The starting design is a small helical protein of 93 residues, set against a transcriptional regulator of the ArsR family from Rhodospirillales.

Target: MTKAADWMKEHIRLAILETIDQDPGHSCNHVIIAHALERGRAISLTDEQVKEHLEWLAGRDLVMTEQVGRYRIARLTEDGERAARGLKVVEGIARPDPRD

Starting binder: SPSKEEVRKRMEKAGKKFKKKYKDQVDPENVDEILEAALEGDFDTFQKALLKFAAGRPGPGLFKSRSLVRKIMKLAVEDPEDFFEFLEELLAL

Structure prediction before any mutation:
Amino acid sequence: MTKAADWMKEHIRLAILETIDQDPGHSCNHVIIAHALERGRAISLTDEQVKEHLEWLAGRDLVMTEQVGRYRIARLTEDGERAARGLKVVEGIARPDPRD
Amino acid sequence: SPSKEEVRKRMEKAGKKFKKKYKDQVDPENVDEILEAALEGDFDTFQKALLKFAAGRPGPGLFKSRSLVRKIMKLAVEDPEDFFEFLEELLAL
């Protein structure tokens, strides 16, 4: 895996956190996340790829996950909210552009 | 630090190998545009050419990020072989 592929994953993880943060309850299932990434950011991920990133984020305590039927639901933790907003630096996650 | 001509020679060697290997999957003019923009430091042209290359593949919206594209453009100049390996990974998606 190349350096650039790692950089892409870092930006995908930030995009996922930002997507969940935009939900009023800071909670979102993996299907809605995939749709929001595609429609809002032109990032096309499969449902399985989204779930894989959610597991990575959960392993770093940035989200809490729950399985409800076929849906994986992710909810931001306090650290996840900070990372999404650029208030916490986390290795493996890109920082938001402060001029956006 | 290598001269601009040394960088160009290295890029062209790696690019020629890449274009030959993937001739049925890539537009060689698109690859040439990417390399020339990187060599000239032309960010806007590089970004547009990279988006064109990635069109129809997962994740092209990532290349709208200025910070990501700047890193990739720097990689193209500093390590063209690793850059083309990345382009190969994009083609595999």

Every structure and outcome here is a computed prediction, and none comes from an experiment.

The binder's fourth, fifth and sixth helices settle around the helix at the target's N-terminus, with nonpolar side chains covering the target's W7 and M8. Hydrogen bonds reach the target's T2, H11 and A42. Each candidate is compared with the working design, the best so far, which at first is the starting binder.

## Leucines 62 and 75

What happens with L62→M/L75→I? The binder's L62 nestles among the target's M8, H11, I12 and I43, while L75 only grazes A4. Computed binding goes down sharply, and the candidate has no reliable placement on the target. Flexible methionine may fill the nonpolar hollow less snugly than leucine, but isoleucine could also disturb the fifth helix, so the blame cannot be assigned.

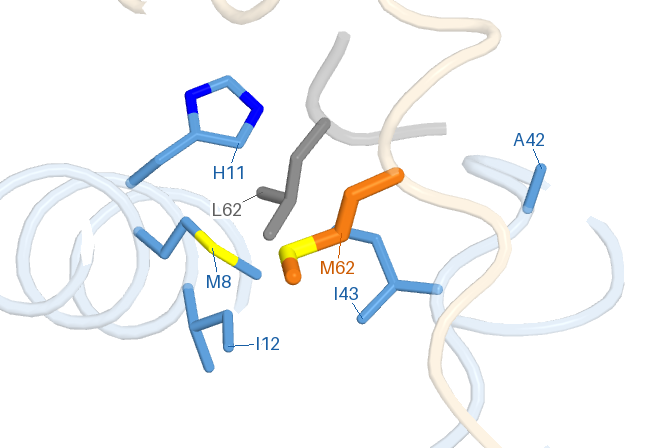
L62→M beside the target's M8, H11, I12, A42 and I43, with the old side chain gray, the new one orange and target residues blue. Dashes in these pictures mark polar contacts in a single prediction; the text goes by what most predictions agree on, which may be fewer bonds.

## Leucine at 86

The binder's F86 lays its ring against the target's T2, A4 and M8. Can F86→L do the same job? The substitution is predicted to weaken binding, and no dependable complex emerges. Leucine is still nonpolar, but probably lacks the broad, flat face needed to cover this patch.

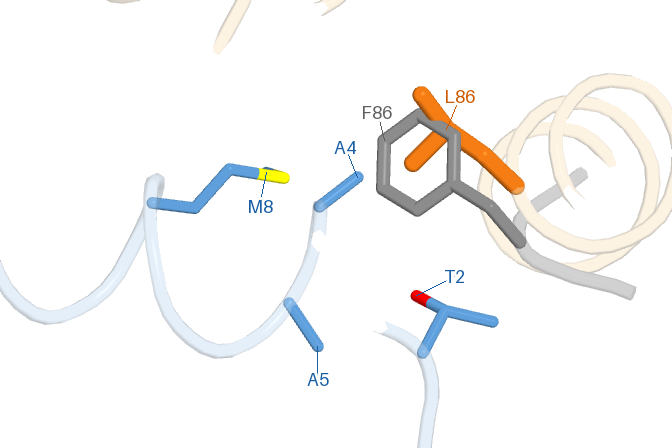
F86→L with the target's T2, A4, A5 and M8.

## Position 7

Does V7→I matter, in the binder's first helix, where valine makes no lasting contact with the target? Computed binding holds steady. Isoleucine stays out of the interface too, so its extra carbon presumably has little to influence.

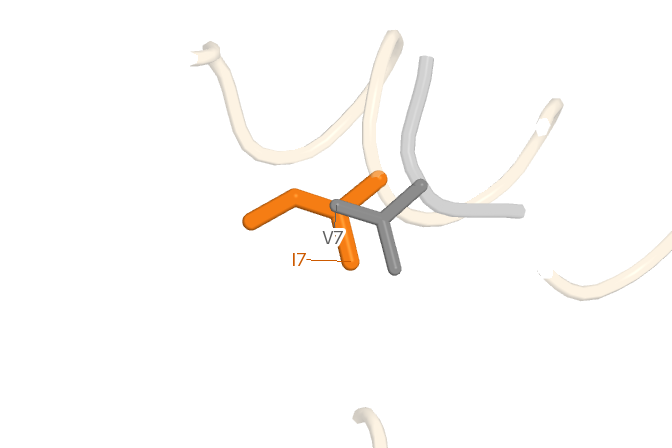
V7→I, with no target residue near enough to draw.

## Tyrosine at 86

What about F86→Y, which keeps the ring that meets the target's T2, A4 and M8 and adds a hydroxyl? Computed binding goes down, with the binder's position left uncertain. The hydroxyl may crowd the site or be buried without a partner. Together with the leucine result, this suggests a preference for a wholly nonpolar ring.

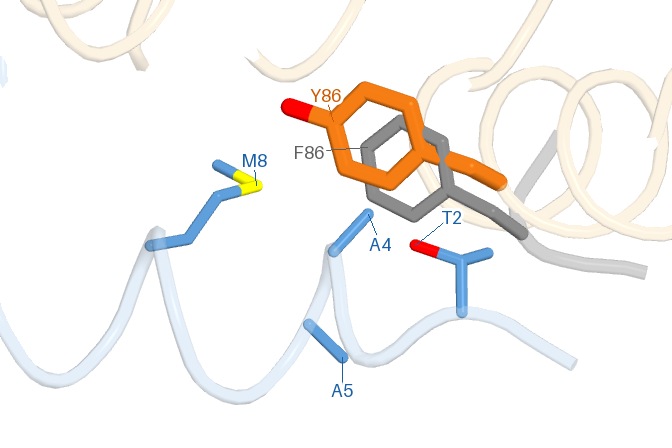
F86→Y with the target's T2, A4, A5 and M8.

## Tyrosine at 61

In the binder's fourth helix, G61 forms a backbone-to-backbone hydrogen bond with the target's A42. How does G61→Y fare? It is predicted to weaken binding, and the model finds no convincing arrangement for the pair. Glycine lets backbones approach closely, and a bulky ring may hold them apart.

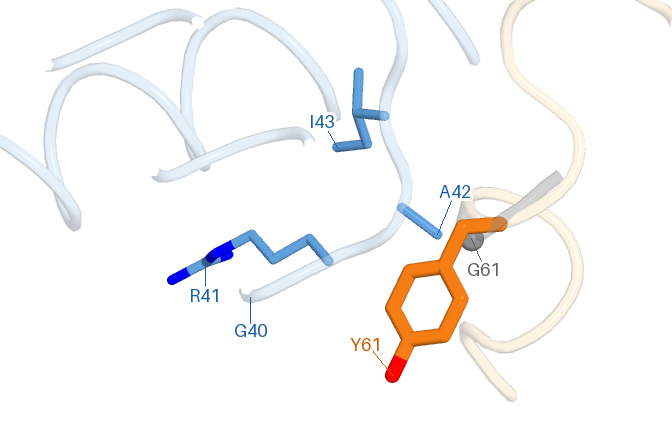
G61→Y near the target's G40, R41, A42 and I43.

## Position 89

What follows from E89→Y, when the binder's glutamate rests against the target's T2 and hydrogen-bonds to its side chain and backbone? Computed binding is essentially unchanged. The tyrosine gives up those bonds and lies against the target's A5 and M8 instead, so new nonpolar contact seems to offset the loss.

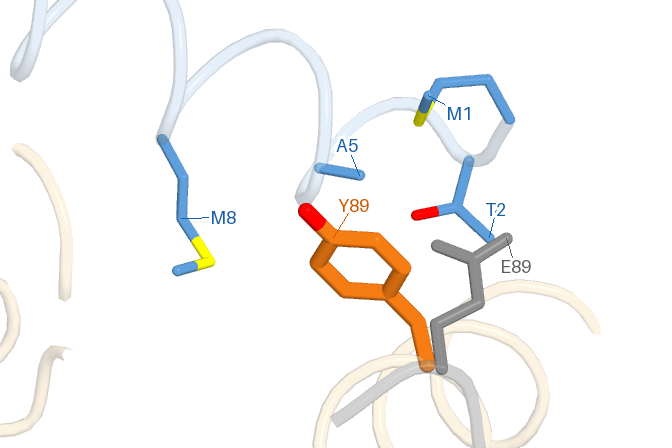
E89→Y with the target's M1, T2, A5 and M8.

## Position 13

The binder's K13, in the first helix, has no regular partner on the target. Does reversing its charge with K13→E register? The prediction hardly moves. Glutamate makes no lasting contact either, which probably explains the indifference, although the binder's E89 loses its bond to the backbone of the target's T2.

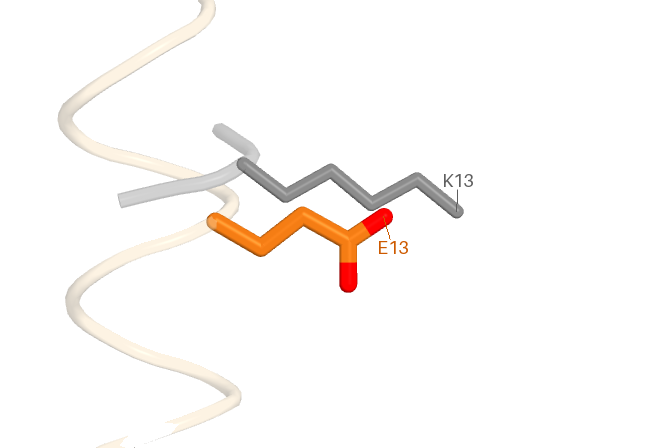
K13→E, with no target residue within drawing range.

## Position 90

What does L90→A do, shortening a side chain in the binder's sixth helix that leans on the target's M8? Computed binding stays about level. Alanine only brushes M8. The binder's I72 also slips off the target's W7, F86 leaves T2, and E89 loses its bond to the T2 backbone. The contacts alone do not explain why these losses cost so little.

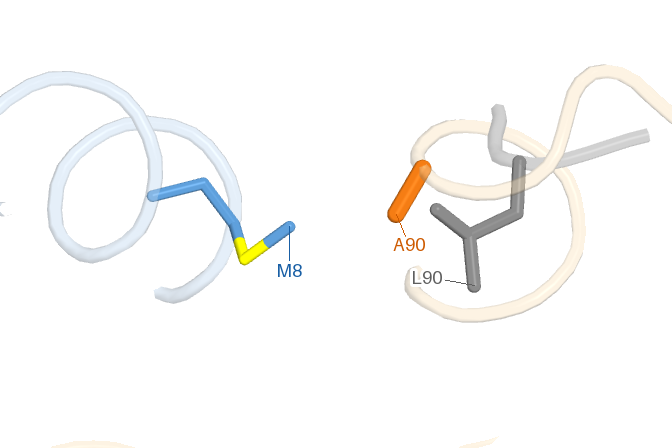
L90→A beside the target's M8.

## Asparagine at 82

The binder's D82 just reaches the target's T2 and K3. Does removing its charge with D82→N make a difference? None of note is predicted. Asparagine skims the same residues, suggesting that the charge contributes little at this length. Elsewhere, the binder's S65 loses its hydrogen bond to the target's H11, and E85 its contact with T2.

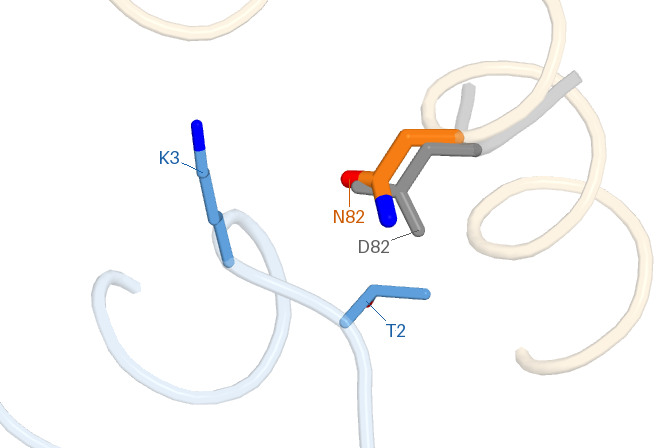
D82→N with the target's T2 and K3.

## Glutamate at 61

How does G61→E behave at the binder's backbone bond to the target's A42, next door to the positively charged R41? Computed binding goes down, and no trustworthy complex forms. Since tyrosine and glutamate both do worse despite their different chemistry, the likely issue is a lack of room, or a backbone shape that favors glycine.

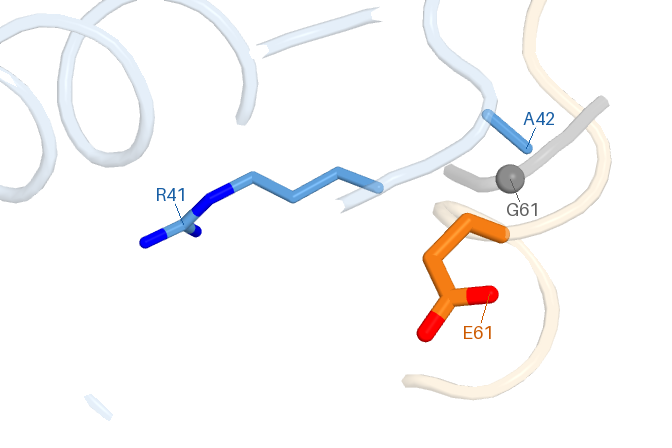
G61→E near the target's R41 and A42.

## Positions 68 and 82

What comes of L68→F/D82→E, which enlarges both the binder's leucine against the target's W7 and H11 and its aspartate at the fringe of T2 and K3? The pair is predicted to weaken binding and leaves the docking unresolved. Phenylalanine may be too big beside the target's rings, though this candidate cannot separate the two substitutions.

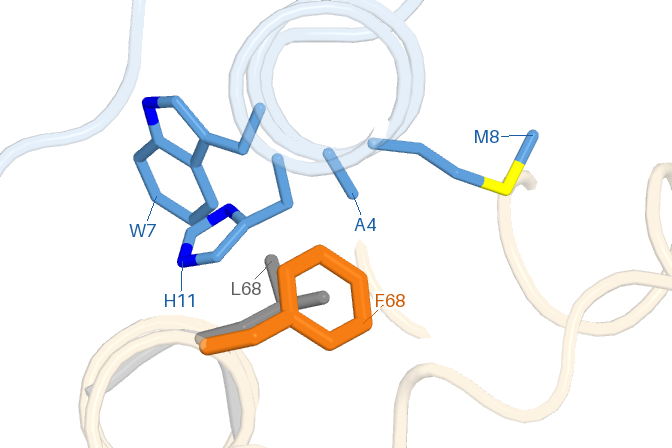
L68→F with the target's A4, W7, M8 and H11.

## Positions 62 and 89

The binder's L62 sits among the target's M8, H11, I12 and I43, and its E89 hydrogen-bonds to T2. What is the effect of L62→M/E89→V? Computed binding goes down, again without a settled placement. Both candidates carrying M62 lose ground, which casts suspicion on it. Yet it is never tested alone, and valine can neither make glutamate's side-chain bonds nor reach as far as tyrosine.

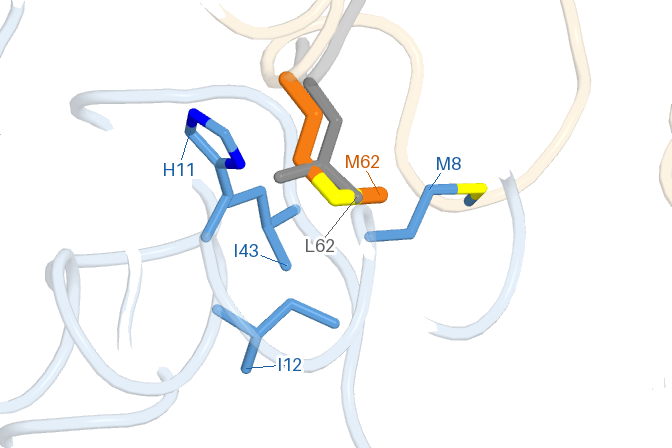
L62→M with the target's M8, H11, I12 and I43.

## Position 65

In the loop before the binder's fifth helix, S65 hydrogen-bonds to the target's H11. What does S65→K bring? Computed binding goes up by a large margin, and this becomes the working design.

The lysine lies along H11 and reaches the target's C-terminal D100. The binder's R66 gains a backbone hydrogen bond to D100, and S67 meets the target's D97. A long, positive side chain probably helps engage this acidic tail, apparently outweighing the like charges now close together: the binder's K65 near the target's R41, and R66 near the target's R99.

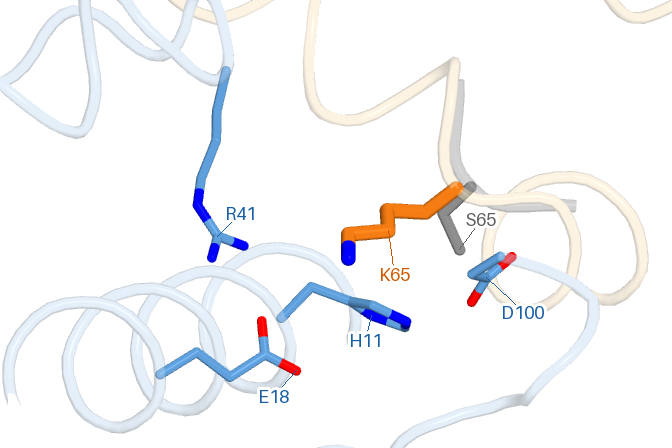
S65→K with the target's H11, E18, R41 and D100.

## Glutamine at 68

With K65 in place, how does L68→Q affect the binder's contact with the target's W7 and H11? It is predicted to weaken binding greatly, and the binder no longer docks with any certainty. Glutamine is close to leucine in size, so the likely cost is a polar amide where the rings need nonpolar cover. The earlier phenylalanine candidate hints that shape matters as well.

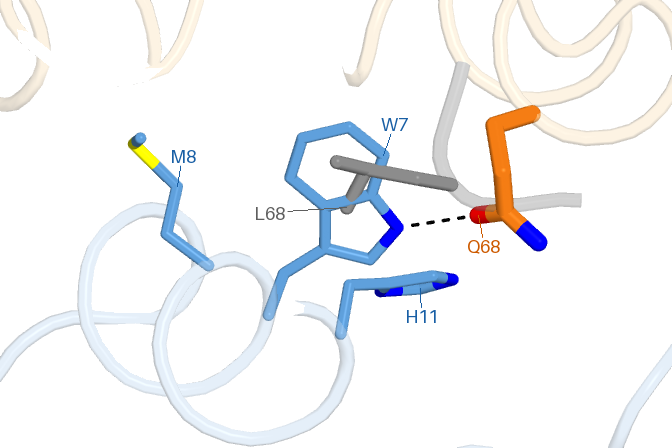
L68→Q with the target's W7, M8 and H11.

## Positions 60 and 82

The binder's P60 makes glancing contact with the target's A42, as D82 does with T2 and K3. Where does P60→H/D82→E lead? The pair is predicted to strengthen binding greatly, and both substitutions join K65 in the working design.

H60 now rests against A42, while E82 presses on T2 and K3 and hydrogen-bonds to the K3 backbone. Longer reach seems to firm up both edges of the interface, but neither substitution can claim the gain alone. E82 also appeared in the poorer F68 candidate, which makes phenylalanine the likelier culprit there.

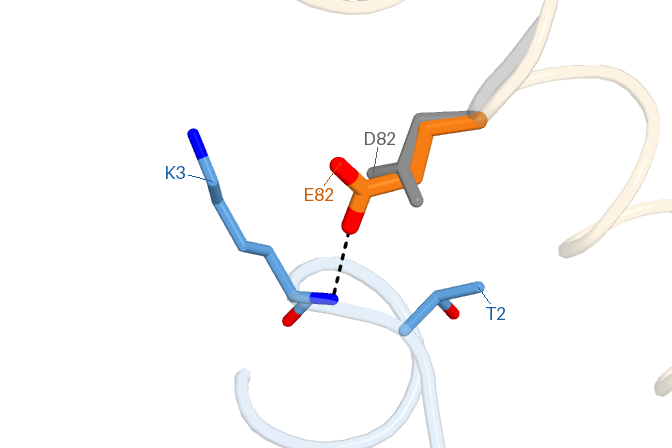
D82→E with the target's T2 and K3.

## Position 24

Does D24→E, the same lengthening in a binder loop with no stable target contact, have any effect? Computed binding remains much as it was, and the working design keeps D24. The glutamate finds no partner either, so extra reach presumably counts only when something lies within range.

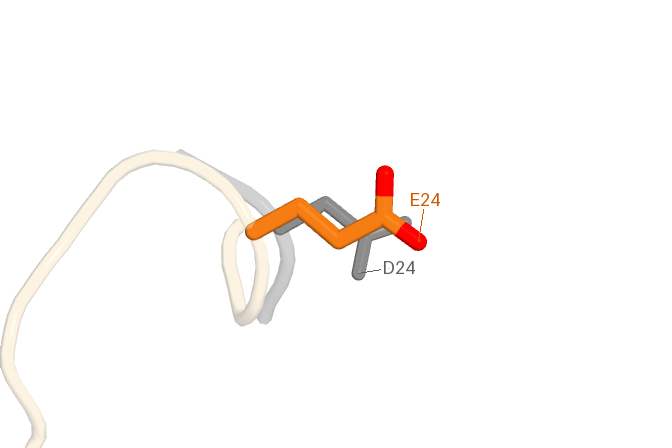
D24→E, with no target residue close enough to show.

## Positions 58 and 67

The binder's P58 touches the target's S44, while its S67 now lies against D97 and hydrogen-bonds to D100 through both side chain and backbone. What is the result of P58→K/S67→A? Computed binding goes down, and neither substitution is kept.

K58 still meets S44 and A67 still meets D97, but position 67 loses its bonds to D100, even as the binder's R66 gains contact there. The missing hydroxyl is a plausible cause, though replacing proline may also loosen the loop.

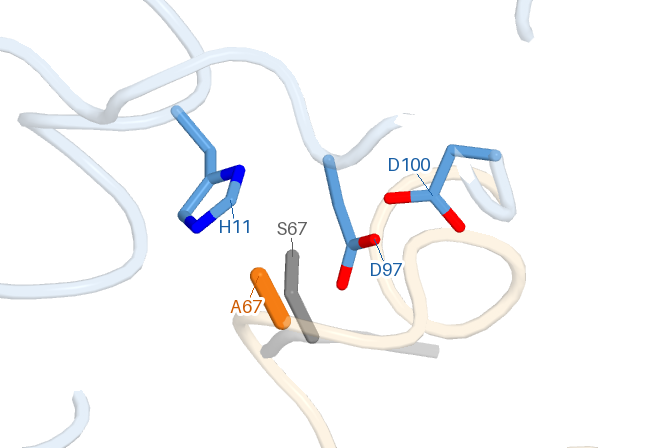
S67→A with the target's H11, D97 and D100.

## What the target wants

The best design overall carries P60→H/S65→K/D82→E. Its modelled interface is confident, and its predicted binding is far stronger than at the start.

Final binder: SPSKEEVRKRMEKAGKKFKKKYKDQVDPENVDEILEAALEGDFDTFQKALLKFAAGRPGHGLFKKRSLVRKIMKLAVEDPEEFFEFLEELLAL

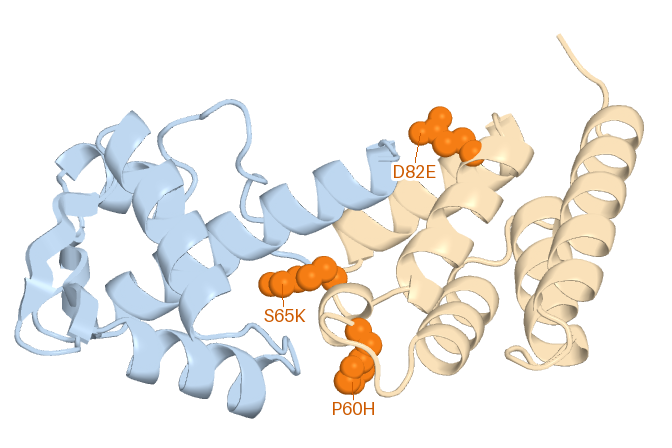
The whole final complex, with the target pale blue, the binder pale orange and the side chains that differ from the start as orange spheres.

The predictions favor a closely fitted nonpolar center over the target's W7, M8, H11, I12 and I43. On the binder, that means leucine at 68, phenylalanine at 86 and probably leucine at 62, with F63, K71, I72 and L75 adding cover. Glycine is favored at 61, where the backbone bonds to the target's A42.

Around that center, the predictions favor side chains that reach further partners. The binder's K65 extends to the target's acidic tail, where R66 and S67 hydrogen-bond to D100 and, in the final model, R70 forms a salt bridge with D97. H60 and E82, supported only as a pair, engage the target's A42 and its T2 and K3, respectively.

The substitutions to avoid, by these predictions, are tyrosine or glutamate at 61, a polar group at 68, and a smaller or hydroxyl-bearing residue at 86. Methionine at 62, phenylalanine at 68 and alanine at 67 are suspect, though each is seen only alongside another change. The binder's 89 tolerates tyrosine and 90 tolerates alanine, while the changes tried at 7, 13 and 24, away from the target, offer no predicted gain.